Target: large ribosomal subunit protein uL18 from Mycoplasmoides genitalium.

Target sequence: MTRNDKRRIRHKRIVKKIRLTNLNNRVVLIVIKSLKNISVQAWDFSKNVVLTSSSSLQLKLKNGNKENAKLVGMDIATKLIKLNQKDVVFDTGGSKYHGRIAALAEGARAKGLNF

Starting nanobody, with both chains numbered sequentially: QVQLVESGGGLVQAGGSLRLSCAASGFTGRIITMGWYRQAPGKEREFVAAIIVISGRTYYADSVKGRFTISRDNAKNTVYLQMNSLKPEDTAVYYCAVTEPNGSDLTPTPPYWGQGTQVTVSS

Modelled complex:
């Protein structure tokens, strides 16, 4: 079994555990990246709606680099706190927690989100 | 043009199984979420299951957890709902729902809905 196989198996266990403990009423943050921008959506799946969102474009930022990703994270958190949504599920897409995704998560936690 | 085509519905005895499919086509961007909702006569549409395309993470309504499984064919933009241990309470029209980003800012569009497929579970 290779290192990549061991990593994939560990990731599947983590995803399964999160899925088993994730109640339908918790808001899910979905991070979406492109070459030029980064976006995050706060989903309420029970109603199939996006409660709120933020992006480097919405904030009129030049690009979606790590520093701007942090600002996006701070913005989505500020909006969710106003909606009384502190406890969320953060979806990293199974990717490593680094780079622009980590920066966005840092910003969100700095503004009070728990995940 | 966007099309969502559901199939796999029908009449089944309680305790039986059905597999629903939803083929999604005509999307210009990457799909963000795919999911299933259902509506029984005289009731509001309710959530059944969803899959987040980029992560593969799945979510289920409490009423179907452990009995239904959502999955996706990455190559075909097709989402499936495997329904096991069906109960008369599962009788409804099942709708596929799909979301995509809006242009370059990745803002979500309103969800697209299919026409629905009838599932009837007899006692």

The structures and binding outcomes described here all came from a structure prediction model; none was measured in the laboratory.

### Variant 1: S55→K

The S55→K swap, in CDR2 of the binder, was predicted to destabilize the complex severely. In the starting design, S55 hydrogen-bonded to the target's D91 and sat against the target's G93. The model could not place K55 reliably, so its new contacts cannot be read. Lysine's positive charge might have been expected to suit the negative D91, but that did not rescue it. A likely reason is size: lysine is much longer than serine, and the small side chain had been in close contact with the target. S55 stayed.

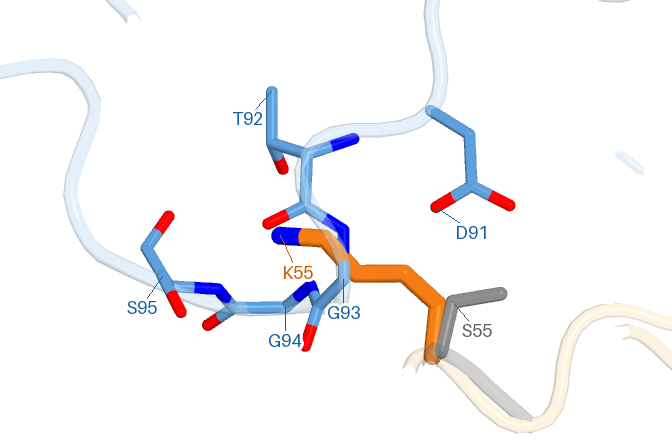
Close-up of S55→K laid onto the earlier design's pose, with the old side chain in gray, the new one in orange and the target's residues, including D91 and G93, in blue. The close-ups each come from a single predicted structure, whose polar contacts are dashed; some don't hold up in repeat predictions, and the text doesn't count them.

### Variant 2: T33→S

With the T33→S swap, in CDR1, the nanobody became a poorer predicted binder. T33 had rested against two aromatic residues of the target, W43 and F45. Serine keeps the hydroxyl group but lacks threonine's methyl group, so the loss of a little nonpolar surface beside these rings may have mattered. The model gave no dependable position for S33, so that explanation cannot be checked against new contacts. The starting design remained the current lead, with T33 in place.

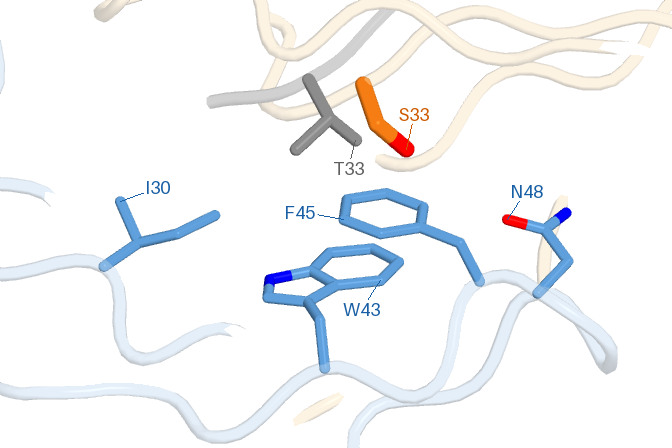
Close-up of T33→S near the target's W43 and F45.

### Variant 3: P101→L

The P101→L swap, in CDR3, was predicted to be advantageous. P101 had made no lasting contact with the target, whereas L101 lay against the target's I32. The gain probably came from this new pairing of two nonpolar side chains, at a position where the proline had contributed no direct contact. L101 was carried forward, making this variant the current lead.

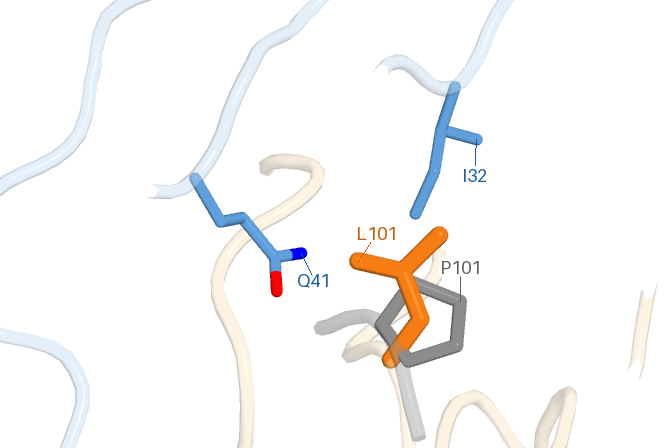
Close-up of P101→L with the target's I32 and Q41.

### Variant 4: L106→R

Another CDR3 swap, L106→R, ranked worse than the current lead. L106 had touched the target's S39 and L57. R106 kept the contact with L57 but lost the one with S39. Elsewhere, the binder's D62 gained a hydrogen bond to the target's N24, which was evidently not enough to compensate. Arginine's positive charge is a poor match for a nonpolar neighbor such as L57, which may explain the drop. L106 was kept.

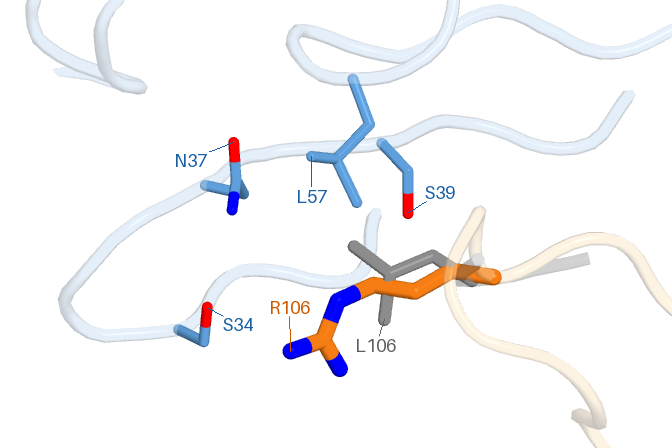
Close-up of L106→R with the target's S39 and L57.

### Variant 5: A50→V/D105→V/P108→A/P111→I

This variant combined one CDR2 swap, A50→V, with three in CDR3: D105→V, P108→A and P111→I. Together they were predicted to be tolerated, with affinity about level with the current lead. V50 still touched the target's F45, and I111 still touched N48, as the original residues had. A108 lost the steady contacts P108 had made with the target's Q41 and V50, and V105 lost a faint contact with L57. Y59 also let go of F45, and L106 of L57.

Because the swaps came together, small gains and losses could have canceled out, and no single residue can be judged. None of the four was carried forward.

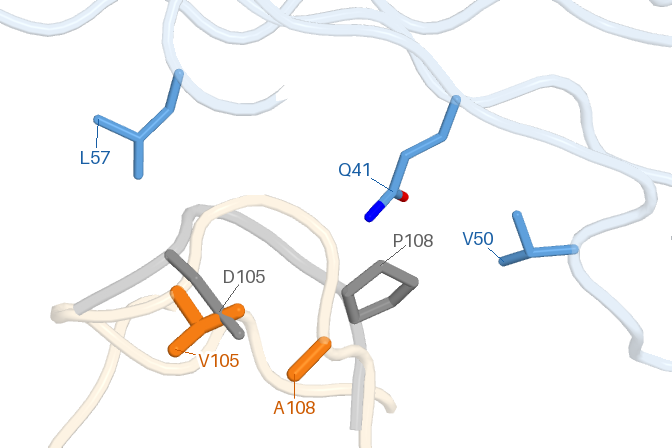
Close-up of P108→A and D105→V with the target's Q41, V50 and L57.

### Variant 6: I32→V/I54→F/S55→D/T107→G

Here I32→V in CDR1, I54→F and S55→D in CDR2, and T107→G in CDR3 were made together. Predicted affinity was far lower. The binder shifted on the target: T33 and I52 both lost F45, and F47 lost S46. F54 moved from the target's G93 to its I32, while D55 kept neither the hydrogen bond to D91 nor the contact with G93. V32 and G107 made only marginal contacts, much as I32 and T107 had.

There were gains too, as R57 hydrogen-bonded to the backbone of D91 and touched G93, and Y59 reached D91. One plausible contributor to the loss is repulsion between D55 and the target's D91, both negatively charged, but the bundle does not isolate it. The current lead was unchanged.

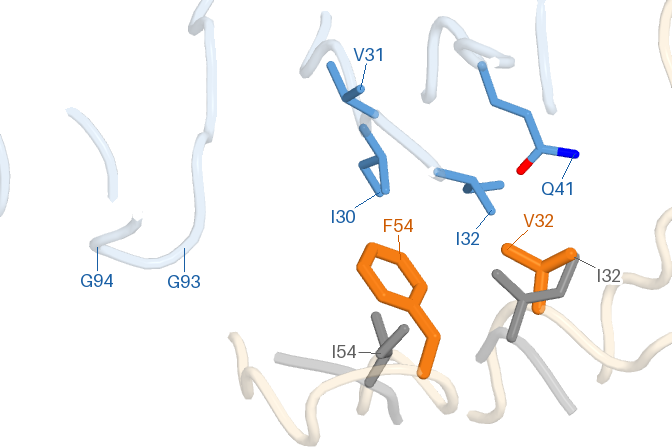
Close-up of I54→F and I32→V with the target's I30, I32, Q41 and G93.

### Variant 7: I32→Y/I52→K/L106→W/P108→V

The next bundle paired I32→Y in CDR1 and I52→K in CDR2 with L106→W and P108→V in CDR3. It was predicted to be severely damaging. In the current lead, I52 sat among the target's I30, F45 and D91; L106 met S39 and L57; P108 met Q41 and V50; and I32 only grazed I30, I32 and Q41. None of the four new side chains was placed reliably. Putting a charged lysine where isoleucine had met I30 and F45 is a reasonable suspect, but the blame cannot be assigned from this variant alone. All four original residues stayed.

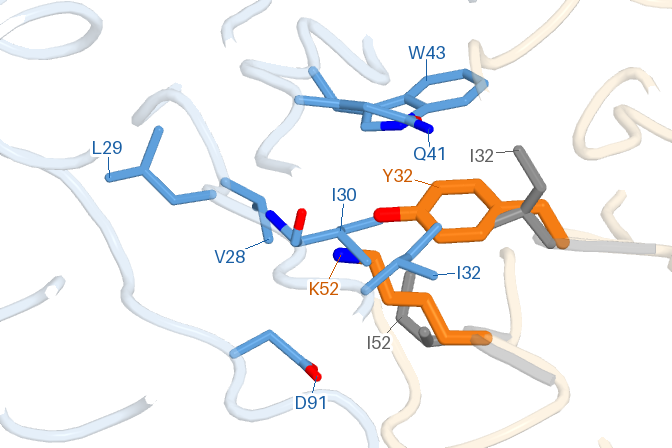
Close-up of I52→K and I32→Y laid onto the earlier design's pose, with the target's I30, Q41, F45, W43 and D91 among the residues drawn.

### Variant 8: I52→V

Made alone, the I52→V swap in CDR2 left predicted affinity essentially unchanged. I52 had touched the target's I30, F45 and D91, while V52 kept only I30. Valine is slightly smaller but still nonpolar, which may be why the narrower set of contacts cost so little. I52 remained in the current lead.

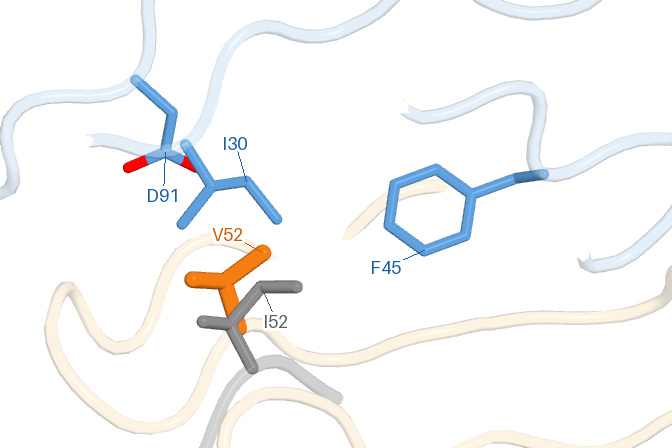
Close-up of I52→V with the target's I30, F45 and D91.

### Variant 9: S55→N

S55→N, in CDR2, made the design a poorer predicted binder. The local contacts do not show why: N55 kept both the hydrogen bond to the target's D91 and the contact with G93. Around it, R57 gained a contact with D91, L106 gained one with N37, and the backbone of D105 hydrogen-bonded to the target's own S55, while I52 lost D91. Asparagine is bulkier than serine, so a tighter fit may be part of the answer. The binder's S55 was retained.

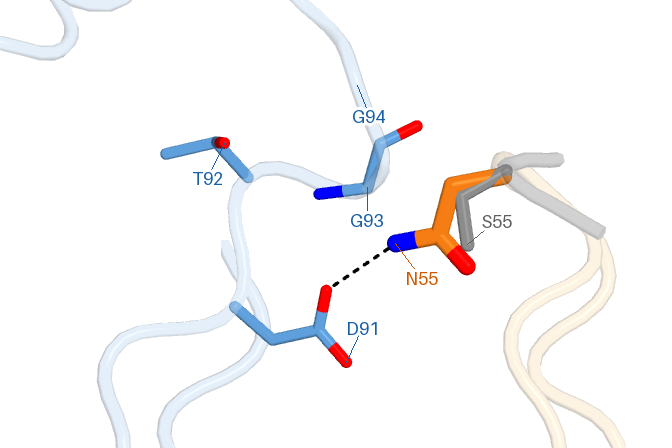
Close-up of S55→N with the target's D91 and G93.

### Variant 10: I54→Q

The I54→Q swap, also in CDR2, was predicted to be neutral. I54 had rested against the target's G93; the side chain of Q54 instead hydrogen-bonded to the backbone of V31. L106 also picked up contacts with the target's N37 and S55. The new polar contact may roughly have offset the lost nonpolar one. I54 stayed in the current lead.

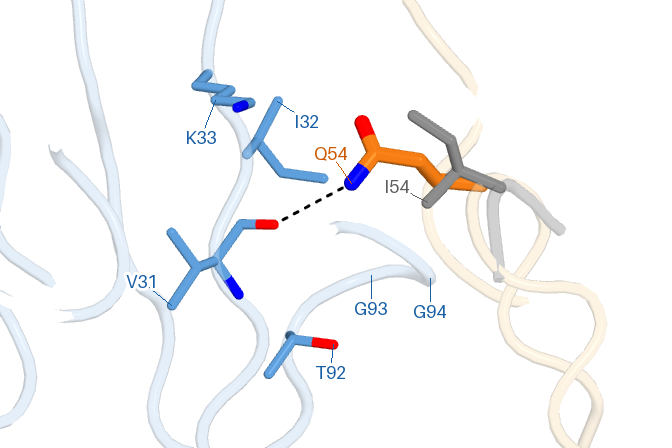
Close-up of I54→Q with the target's V31 and G93.

### Variant 11: I32→G/Y59→W/T107→S/P108→A

This variant joined I32→G in CDR1, Y59→W in CDR2, and T107→S and P108→A in CDR3. It ranked far worse, even though some contacts grew. W59 kept the target's V28 and F45 and added L23 and V89. D105 reached L57, and the backbone of L106 hydrogen-bonded to Q41, though L106 gave up L57. On the other side, G32 lost even the faint contacts of I32, and A108 only grazed residues that P108 had met more firmly.

Glycine has no side chain to offer the target and makes a loop more flexible, which may have hurt. The contacts do not settle the matter, and the four effects cannot be separated. Nothing was carried forward.

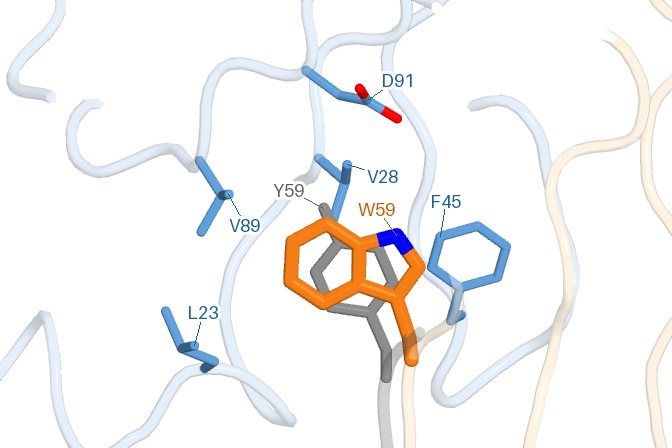
Close-up of Y59→W with the target's L23, V28, F45 and V89.

### Variant 12: L101→I

Swapping L101→I, in CDR3, gave a design ranked about equal to the current lead. I101 kept the contact with the target's I32, and the backbone of L106 gained a hydrogen bond to S39. Leucine and isoleucine are similar in size and equally nonpolar, which fits the flat result. L101 was retained.

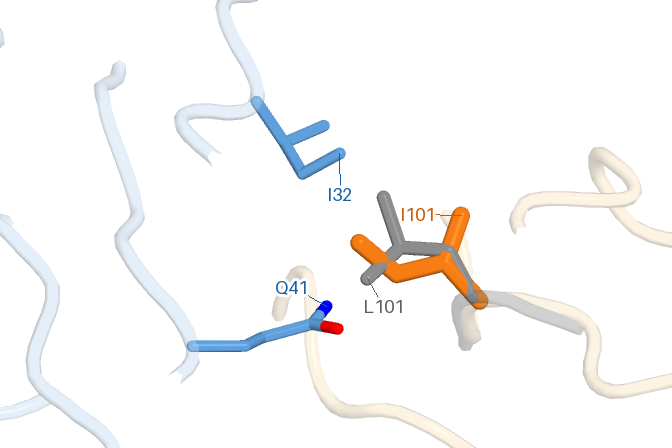
Close-up of L101→I, the old binder laid onto the new pose, with the target's I32 and Q41.

### Variant 13: D105→S

The D105→S swap, in CDR3, was predicted to be tolerated, with no real change in affinity. D105 had only brushed the target's L57, and S105 did the same, while L106 gained a contact with N37. The negative charge at 105 seems to have had little to do at this interface. D105 stayed.

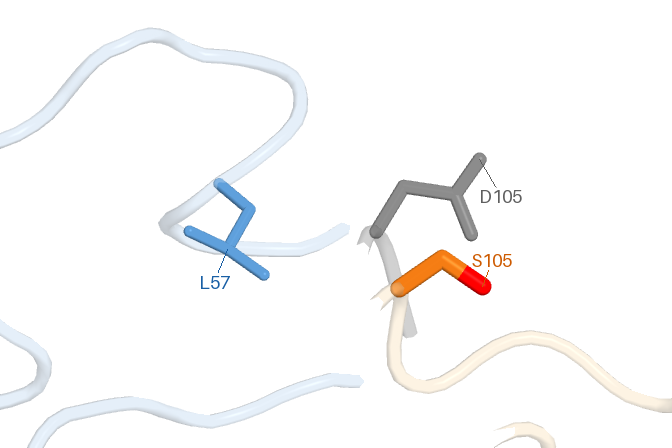
Close-up of D105→S with the target's L57.

### Variant 14: S55→L

The S55→L swap, in CDR2, was predicted to destabilize the complex. L55 still touched the target's G93 but lost the hydrogen bond to D91, which a leucine side chain cannot make. Nearby, I54 moved from G93 to I32, I52 lost D91, and T107 settled against Q58. The missing hydrogen bond may have contributed, though it cannot be the whole story at this position, since N55 kept that bond and also ranked worse. S55 remained.

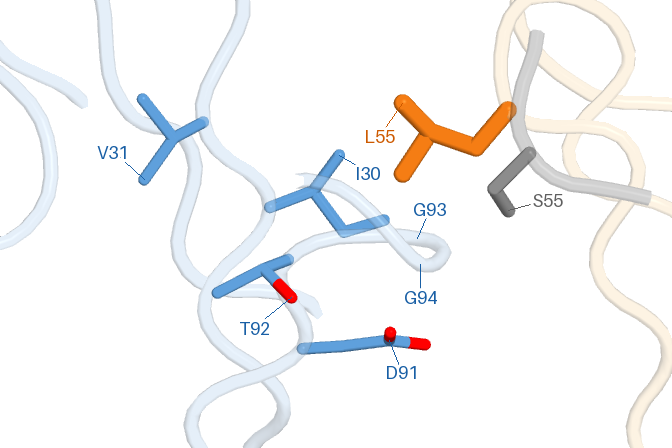
Close-up of S55→L with the target's I32, D91 and G93.

### Variant 15: I32→Y/I52→V/T107→V/P108→S

Four swaps came together here: I32→Y in CDR1, I52→V in CDR2, and T107→V and P108→S in CDR3. The result was a better predicted binder. Where I32 had only grazed the target, Y32 settled against I30, I32, Q41 and W43 and hydrogen-bonded to Q41 and W43. V52 kept only I30, S108 made lighter contacts than P108, and V107 merely brushed Q41. Y37 gained F45, D62 gained N24, and L106 exchanged L57 for I32.

Tyrosine's aromatic ring and hydroxyl group suit this mixed surface, so Y32 is the likeliest source of the gain, although the bundle does not prove it. All four swaps were carried into the new current lead.

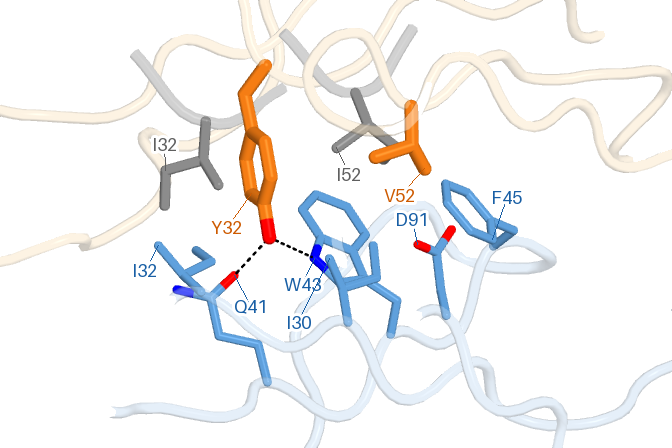
Close-up of I32→Y and I52→V with the target's I30, I32, Q41 and W43.

### Variant 16: Y32→H

Y32→H, a further swap at the same CDR1 position, raised predicted affinity again. H32 kept contact with the target's I30 and W43 and the hydrogen bond to Q41, but lost the hydrogen bond to W43 and the contact with I32. Fewer contacts with a better ranking means the contacts alone do not explain the gain. Histidine is smaller than tyrosine while still aromatic and polar, so it may simply fit more comfortably. H32 was carried forward.

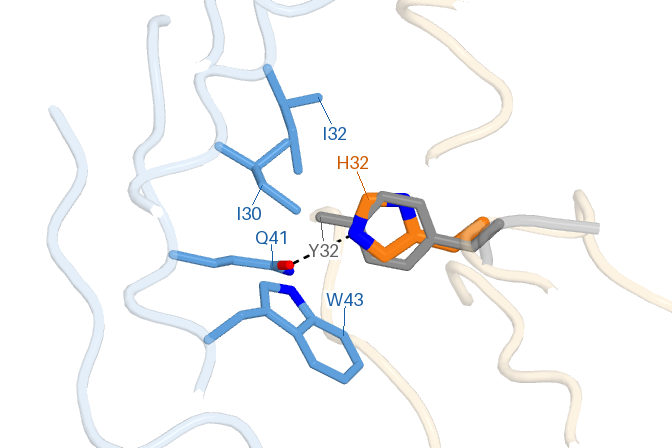
Close-up of Y32→H with the target's I30, I32, Q41 and W43.

### The final design

The last variant was the overall best, predicted to bind far more strongly than the starting design. It carries I32→H, I52→V, P101→L, T107→V and P108→S.

Final sequence: QVQLVESGGGLVQAGGSLRLSCAASGFTGRIHTMGWYRQAPGKEREFVAAIVVISGRTYYADSVKGRFTISRDNAKNTVYLQMNSLKPEDTAVYYCAVTELNGSDLVSTPPYWGQGTQVTVSS

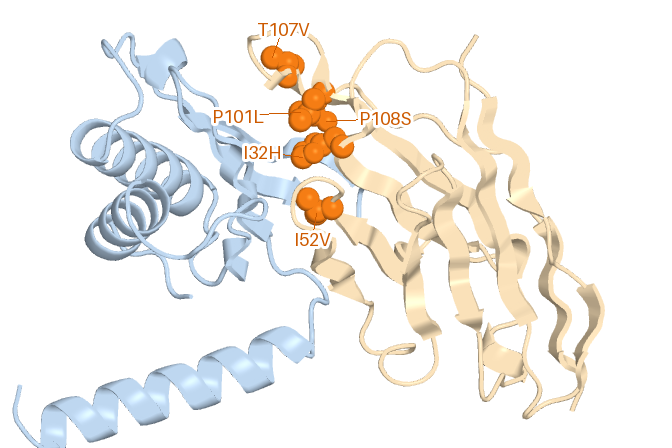
The whole final complex, with the target in pale blue, the binder in pale orange and the side chains that differ from the start as orange spheres.

### What this target wants from a binder

The predictions favor an aromatic, polar side chain at 32, able to lie near the target's I30 and W43 and hydrogen-bond to Q41. Histidine ranked above tyrosine there in a direct comparison; the benefit of tyrosine over isoleucine was seen only within a bundle.

Position 55 is best left as serine, beside the target's D91 and G93. Lysine, asparagine and leucine each ranked worse alone, and aspartate appeared in a bundle that did badly. All are larger than serine, so bulk is the safest thing to avoid. Keeping the hydrogen bond to D91 was not sufficient by itself.

At 101, a nonpolar side chain that meets the target's I32 is favored, with leucine and isoleucine about equal. T33 looks worth keeping near W43 and F45. At 106, leucine is preferred to arginine; tryptophan was tried only in a failing bundle. At 52, valine serves as well as isoleucine, while lysine is suspect but was never tested alone.

Other positions seem more forgiving. D105 could become serine, and I54 could become glutamine, without a predicted cost. The separate effects of V107 and S108 remain unknown, because they were only tested alongside other swaps.